User: What chemical problem does this site pose for a binder?

Expert: The target is an SRPBCC domain-containing protein from Bacteroidota, possibly just one domain of it. Its site spans helices and loops where tryptophans and phenylalanines lie among polar and charged side chains. The binder, a nanobody, has to cover greasy surface while giving any polar group it buries a partner. All structures and binding changes here are computational predictions, not observations.

User: These are the sequences, each numbered sequentially along its chain, without an antibody numbering scheme.

Target: MTNSYATSVEIMTSVPNVFEAICINLSNWWGKQDHKIDKEGIIFKVSWGEPWYQFKVIKFVKDEEVIWECIDANQKIKGLTGVEKEWVGTKIHWKLINLGNQKTLLEFKHEGLIPEFLCFDFCSSTWEHFLKESLVNYLTAES

Starting nanobody: QVQLVESGGGLVQPGRSLRLSCAASGYIPPYERMAWYRQAPGKQRELVASIYSRRNTKYADSVKGRFTISRDNGKNTVYLQMNSLKPEDTAVYYCNVYPFDYWGQGTQVTVSS

Predicted complex (target, then binder):
Amino acid sequence: MTNSYATSVEIMTSVPNVFEAICINLSNWWGKQDHKIDKEGIIFKVSWGEPWYQFKVIKFVKDEEVIWECIDANQKIKGLTGVEKEWVGTKIHWKLINLGNQKTLLEFKHEGLIPEFLCFDFCSSTWEHFLKESLVNYLTAES
Amino acid sequence: QVQLVESGGGLVQPGRSLRLSCAASGYIPPYERMAWYRQAPGKQRELVASIYSRRNTKYADSVKGRFTISRDNGKNTVYLQMNSLKPEDTAVYYCNVYPFDYWGQGTQVTVSS
């Protein structure tokens, strides 16, 4: 647990906007989403062409928390072999905290994404980019 | 995995213009950063321009007012319009898409009289 990738980011927008970005609008800032997330039990895929991940929503609390379990994957990373299924069985935790004044704290944890994974350096760096740059740019570009 | 192909470089006289293109394969979100970097011989690669969205662009001081970055999300393509070219703009130009290590092969721009 303490070795799992985790981070937090403050975003100058409302909690519902962040929740919508995570559940409905992944295609705008992360990858092509094939189904919106509106309840526990939803199965959805995020893809970039050949690479993709498939998730099941195992917890859904509107405007508060969502948890995805990776149930299948085809991960492709330049220069790495044997990483295709590394995310399977891991869980992605999204928790949103209202800080007031149109500010939201996103607490993120990728449970099971640990330094022993072949993809850890790439995946953790990539999460940093998407969470702190791409998501923030998406959520603040329209305001 | 994203693959990037730059084109549009060449040899031009000072004061002329060039337009660079970078076509990406794979899915790139419309709000994801795309950028142009350049590297002259013996120098470090430097950021020239970046774009998250039409209204969120950044430029190196040395190119402000002369270069314009733009993107066409329908074609997965980023452009660099380079006007009023100077000899110091001579470099190999690379496009970049998140995360680090997604780079094209580069396109040579040479500005000389």

Each design makes one swap in the parent sequence, meaning the best so far. What does E32→Y in the nanobody's CDR1 do?

Expert: E32 hydrogen-bonds to the target's H129 and S134 and rests against H129. With tyrosine, the design ranks worse. The ring reaches the target's W29, W30 and F130 and hydrogen-bonds to W48 and the W30 backbone, but the original bonds disappear. The new contacts apparently do not make up for them.

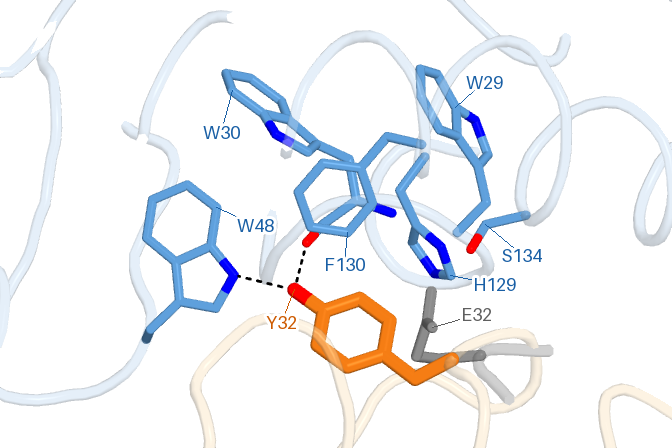
E32→Y near target W29, W30, W48, H129, F130 and S134, with the old side chain gray, the new one orange and target residues blue. Each close-up shows one of several predicted models, with close polar atoms joined by dashes; a bond that most other predictions lack is treated as absent in the text.

User: What about E32→D?

Expert: This shortens the acid that bonds to H129 and S134 by one carbon. Computed binding is about level, so the parent sequence stays. D32 keeps both hydrogen-bond partners and lies against the target's F130, suggesting that either acid can serve here.

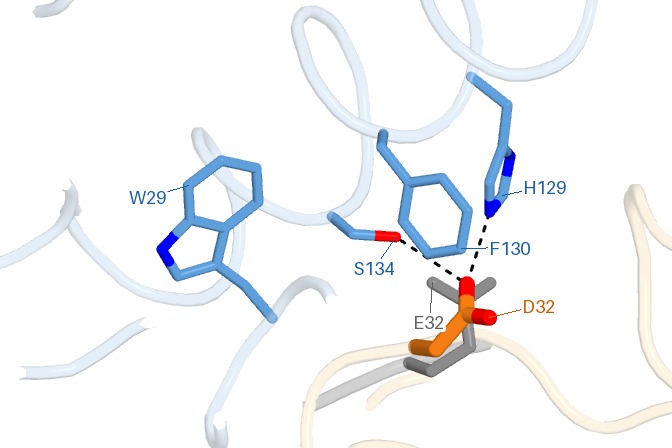
E32→D beside target W29, H129, F130 and S134.

User: And Y27→K, also in CDR1?

Expert: Y27 lies against the target's G31, K32 and W48 and hydrogen-bonds to the backbone of S27. Lysine is predicted to weaken binding greatly, and no reliable bound arrangement emerges. A flexible, charged chain probably cannot replace the ring's flat surface.

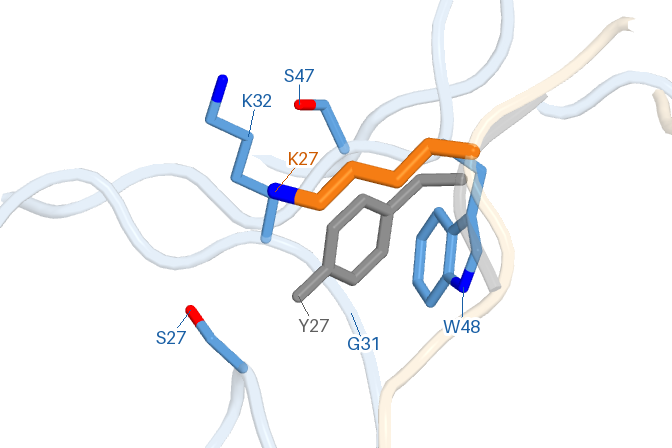
Y27→K laid onto the parent's pose, near target S27, G31, K32 and W48.

User: How does P29→T fare?

Expert: This CDR1 proline nestles against the target's N28, W29 and W30. Threonine is far inferior by the score, leaving the nanobody's placement uncertain. Proline restricts the backbone and offers a nonpolar ring, so the swap may cost both loop shape and fit.

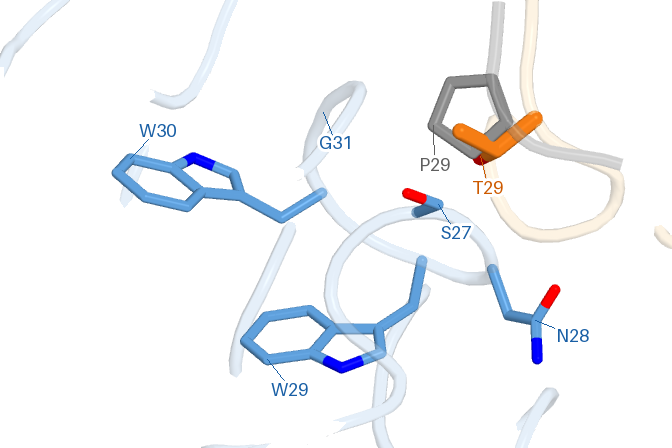
P29→T laid onto the parent's pose, near target N28, W29 and W30.

User: What happens with Y52→N in CDR2?

Expert: Y52 hydrogen-bonds to the target's E133 and touches both E133 and N137. Computed binding goes down sharply, with no dependable model of the complex. Asparagine can also form hydrogen bonds, but it probably lacks the reach and surface to engage this helix.

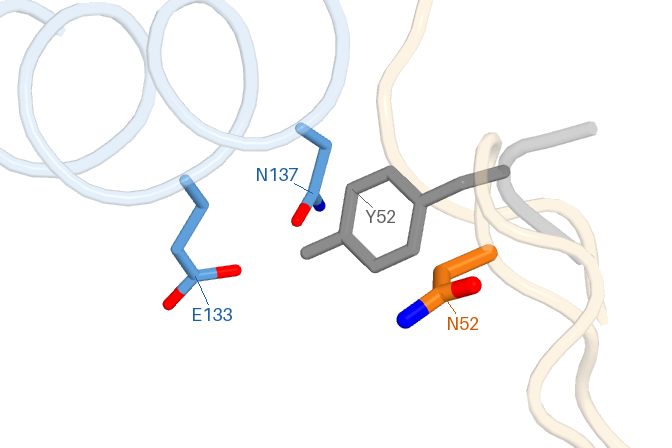
Y52→N beside target E133 and N137.

User: What does Y27→D do?

Expert: It replaces the ring lying on the target's G31, K32 and W48 with a short acid. The design ranks far worse and has no trustworthy pose. Pairing with K32 might seem possible, but any such attraction appears insufficient to replace the tyrosine.

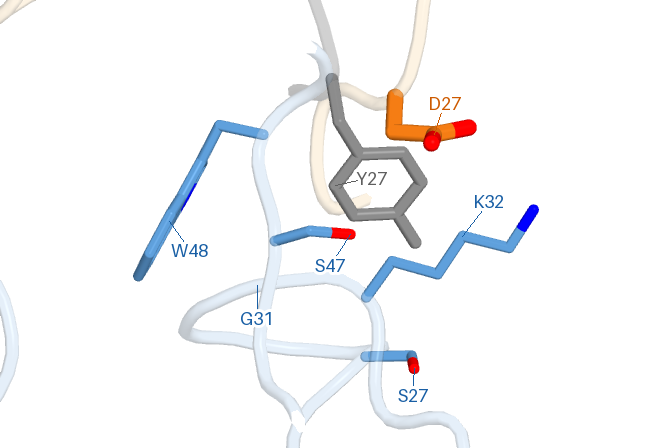
Y27→D near target S27, G31, K32 and W48.

User: And P99→G in CDR3?

Expert: P99 rests on the target's F122. Glycine is predicted to strengthen binding, and this design becomes the parent sequence. G99 only grazes the target's F130, but the neighboring nanobody residue F100 now meets F122, and the nanobody's Q1 gains a backbone hydrogen bond with target E50. Some CDR1 contacts lapse, including Y31's bonds to target N137 and E142. Glycine's freedom plausibly lets CDR3 settle differently and bring F100 into play.

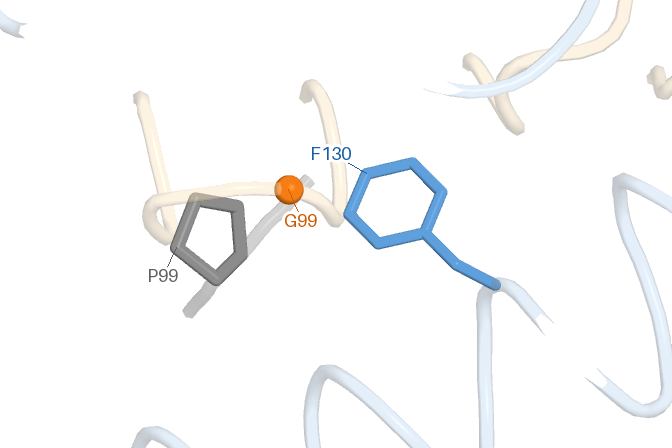
P99→G near target F130, with the old binder laid onto the new pose.

User: What about S53→H in CDR2?

Expert: S53 makes no consistent contact with the target. The histidine design is superior by the score, so the parent sequence now carries G99 and H53. H53 has no lasting target contact either, so the contacts do not explain the gain.

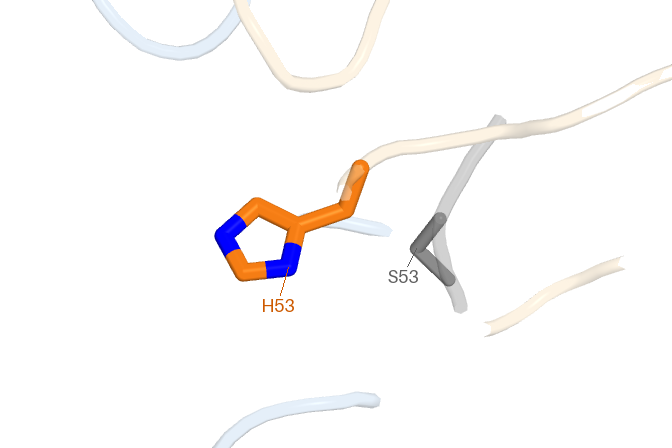
S53→H, with no target residue close enough to be drawn.

User: How does Y27→N compare with this parent sequence?

Expert: Here Y27 touches the target's S27, G31, K32 and W48, bonds to the S27 backbone, and shares a backbone-to-backbone hydrogen bond with W48. Asparagine ranks far worse, and the complex cannot be modelled with confidence. Since it is neutral, unwanted charge alone is unlikely to explain the losses at this position.

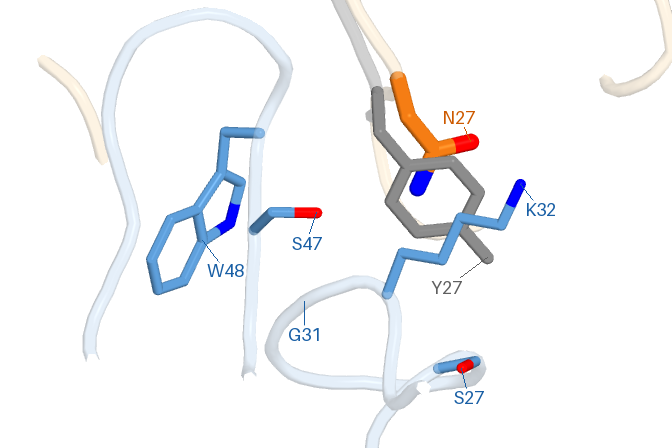
Y27→N near target S27, G31, K32 and W48.

User: And Y27→R?

Expert: The same tyrosine, spanning the target's S27, G31, K32 and W48, gives way to a long, basic side chain. Computed binding drops steeply, and no convincing pose remains. Arginine's flat tip can stack on aromatic rings, but size and a planar end seem not to be enough here.

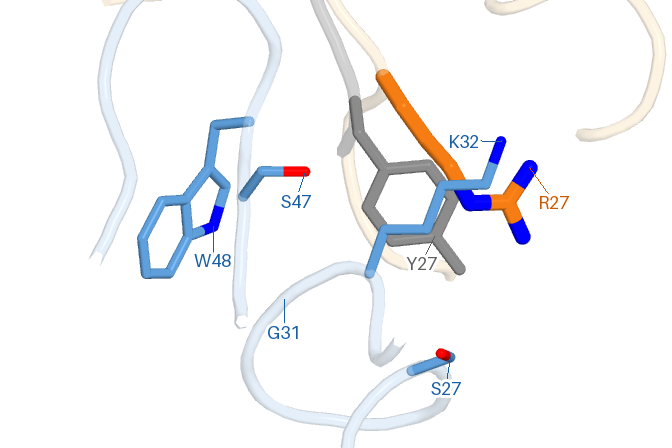
Y27→R laid onto the parent's pose, near target S27, G31, K32 and W48.

User: What does E32→F do?

Expert: In this parent sequence, E32 bonds to the target's H129 and S134 and lies against H129 and F130. Phenylalanine is inferior by the score. It contacts the target's W29, W30 and F130 but has no side-chain hydrogen bonds to offer, and the nanobody's Y52 loses touch with target N137. As with tyrosine, aromatic contact appears a poor trade for the acid's polar bonding.

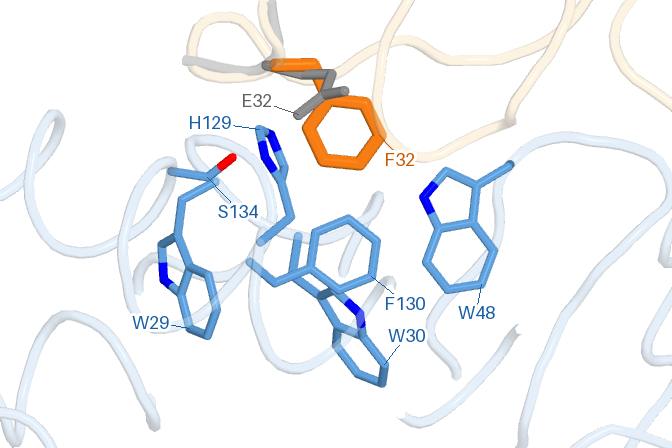
E32→F among target W29, W30, H129, F130 and S134.

User: What about E32→D, with G99 and H53 present?

Expert: Again the starting point is a glutamate bonded to the target's H129 and S134. This time computed binding goes up greatly, and D32 joins the parent sequence. It keeps the H129 bond and the F130 contact while giving up S134. A shorter acid has less flexibility to lose on binding and may suit the altered interface, though the contacts do not account for so large a gain. The same swap was neutral earlier, so its value depends on the surrounding sequence.

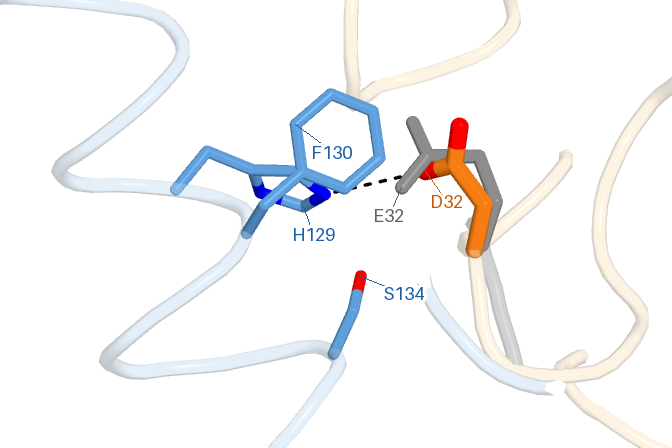
E32→D beside target H129, F130 and S134.

User: How does Y31→V in CDR1 fare?

Expert: Y31 touches the target's N28, W29, N137 and Y138, while its backbone hydrogen-bonds with N28 and S134. Valine is predicted to weaken binding severely, with no credible placement on the target. It is probably too short to bridge these two stretches of the target, and its branching near the backbone may disturb the loop.

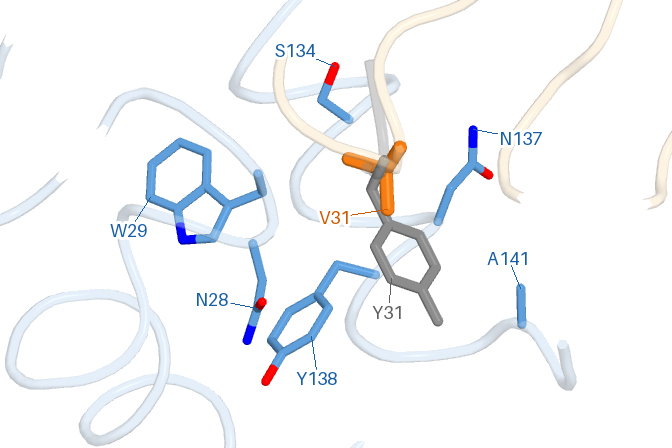
Y31→V near target N28, W29, S134, N137 and Y138.

User: And D32→A?

Expert: D32 bonds to the target's H129 and rests on F130. The alanine design ranks far worse. A32 merely brushes F130 and S134, and the nanobody's V2 and F100 lose contact with target P51 and F122, respectively, although its Y98 gains E133. Shortness alone is therefore not enough: every tested replacement that drops the acid ranks lower, which points to the H129 bond.

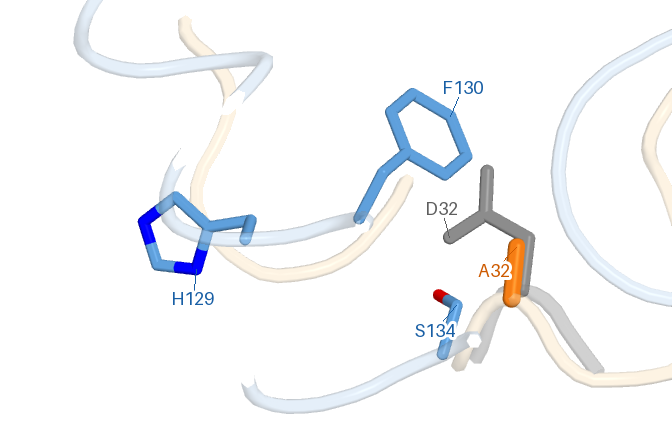
D32→A beside target H129, F130 and S134.

User: What happens with Y27→E?

Expert: This puts a longer acid in place of the ring on the target's S27, G31, K32 and W48. It is far inferior by the score, and its binding mode is unresolved. Positive, negative and neutral polar replacements all fare badly, suggesting that the tyrosine's ring, perhaps with its hydroxyl, is what fits.

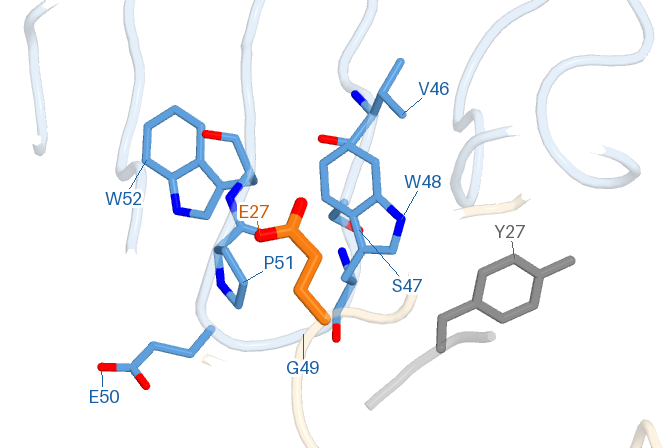
Y27→E laid onto the parent's pose, near target S47, W48, E50 and P51.

User: What about G99→S?

Expert: G99 now hydrogen-bonds through its backbone to the target's H129. With serine, computed binding goes down a long way. S99 touches F130, but the H129 bond is gone. The nanobody's Y31 and Y52 gain contacts, while its Q1 and V2 lose their links to target E50 and P51, and Y27 loses its backbone bond with W48. Even a small side chain seems to shift the interface, consistent with glycine also outranking proline.

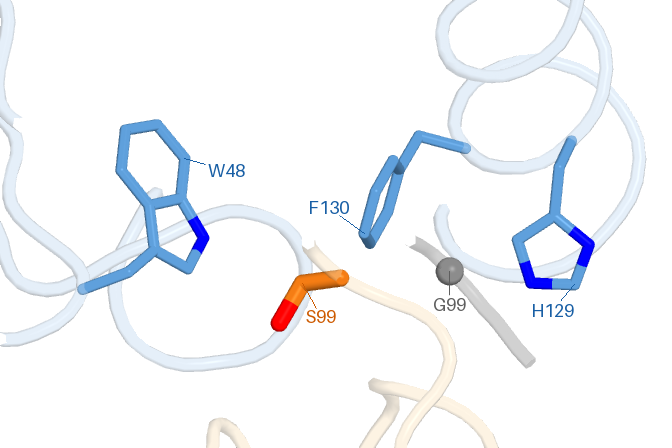
G99→S near target W48, H129 and F130.

User: And G26→L in CDR1?

Expert: G26 only skims the target's W48. Leucine ranks about the same, so the parent sequence is kept. L26 does settle against W48, but the nanobody's V2 loses contact with target P51, and the two changes may offset each other.

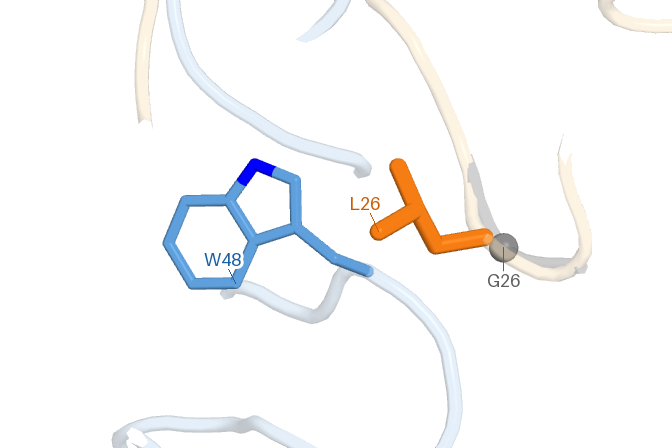
G26→L beside target W48.

User: Which design is best overall?

Expert: The one combining E32→D, S53→H and P99→G. It ranks far better than the start, and its interface is predicted with confidence.

Its sequence is: QVQLVESGGGLVQPGRSLRLSCAASGYIPPYDRMAWYRQAPGKQRELVASIYHRRNTKYADSVKGRFTISRDNGKNTVYLQMNSLKPEDTAVYYCNVYGFDYWGQGTQVTVSS

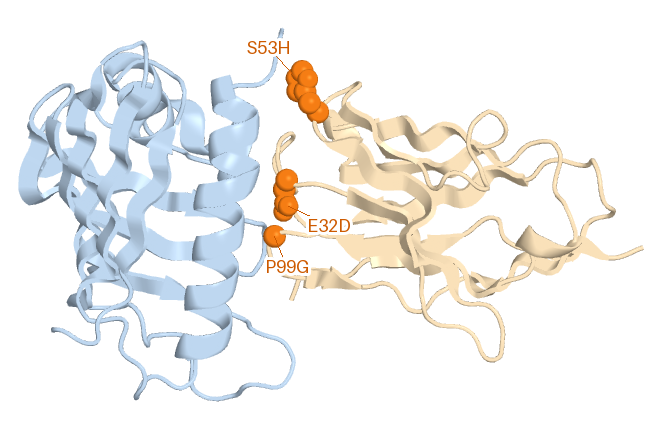
The whole final complex, with the target pale blue, the binder pale orange and the side chains that differ from the start as orange spheres.

User: What does this target want from a binder?

Expert: The predictions favor an interface built largely on CDR1. They favor tyrosine at nanobody position 27 against target G31, K32 and W48, proline at 29 against W29 and W30, and tyrosine at 31 bridging N28 and Y138. Position 32 does best with an acid bonded to target H129, specifically aspartate once G99 and H53 are present.

In CDR3, they favor glycine at 99, whose backbone bonds to target H129, beside F100, which lies against target W48, F122, T126 and F130. In CDR2, they favor tyrosine at 52 near target N137 and, for unclear reasons, histidine at 53.

They argue against charged or small polar residues at 27, threonine at 29, and shrinking the tyrosines at 31 or 52, though other aromatics at these positions are untested. They also disfavor aromatics or alanine at 32 and even a small side chain at 99. Extra hydrophobic contact, as at 26, brings no predicted gain by itself.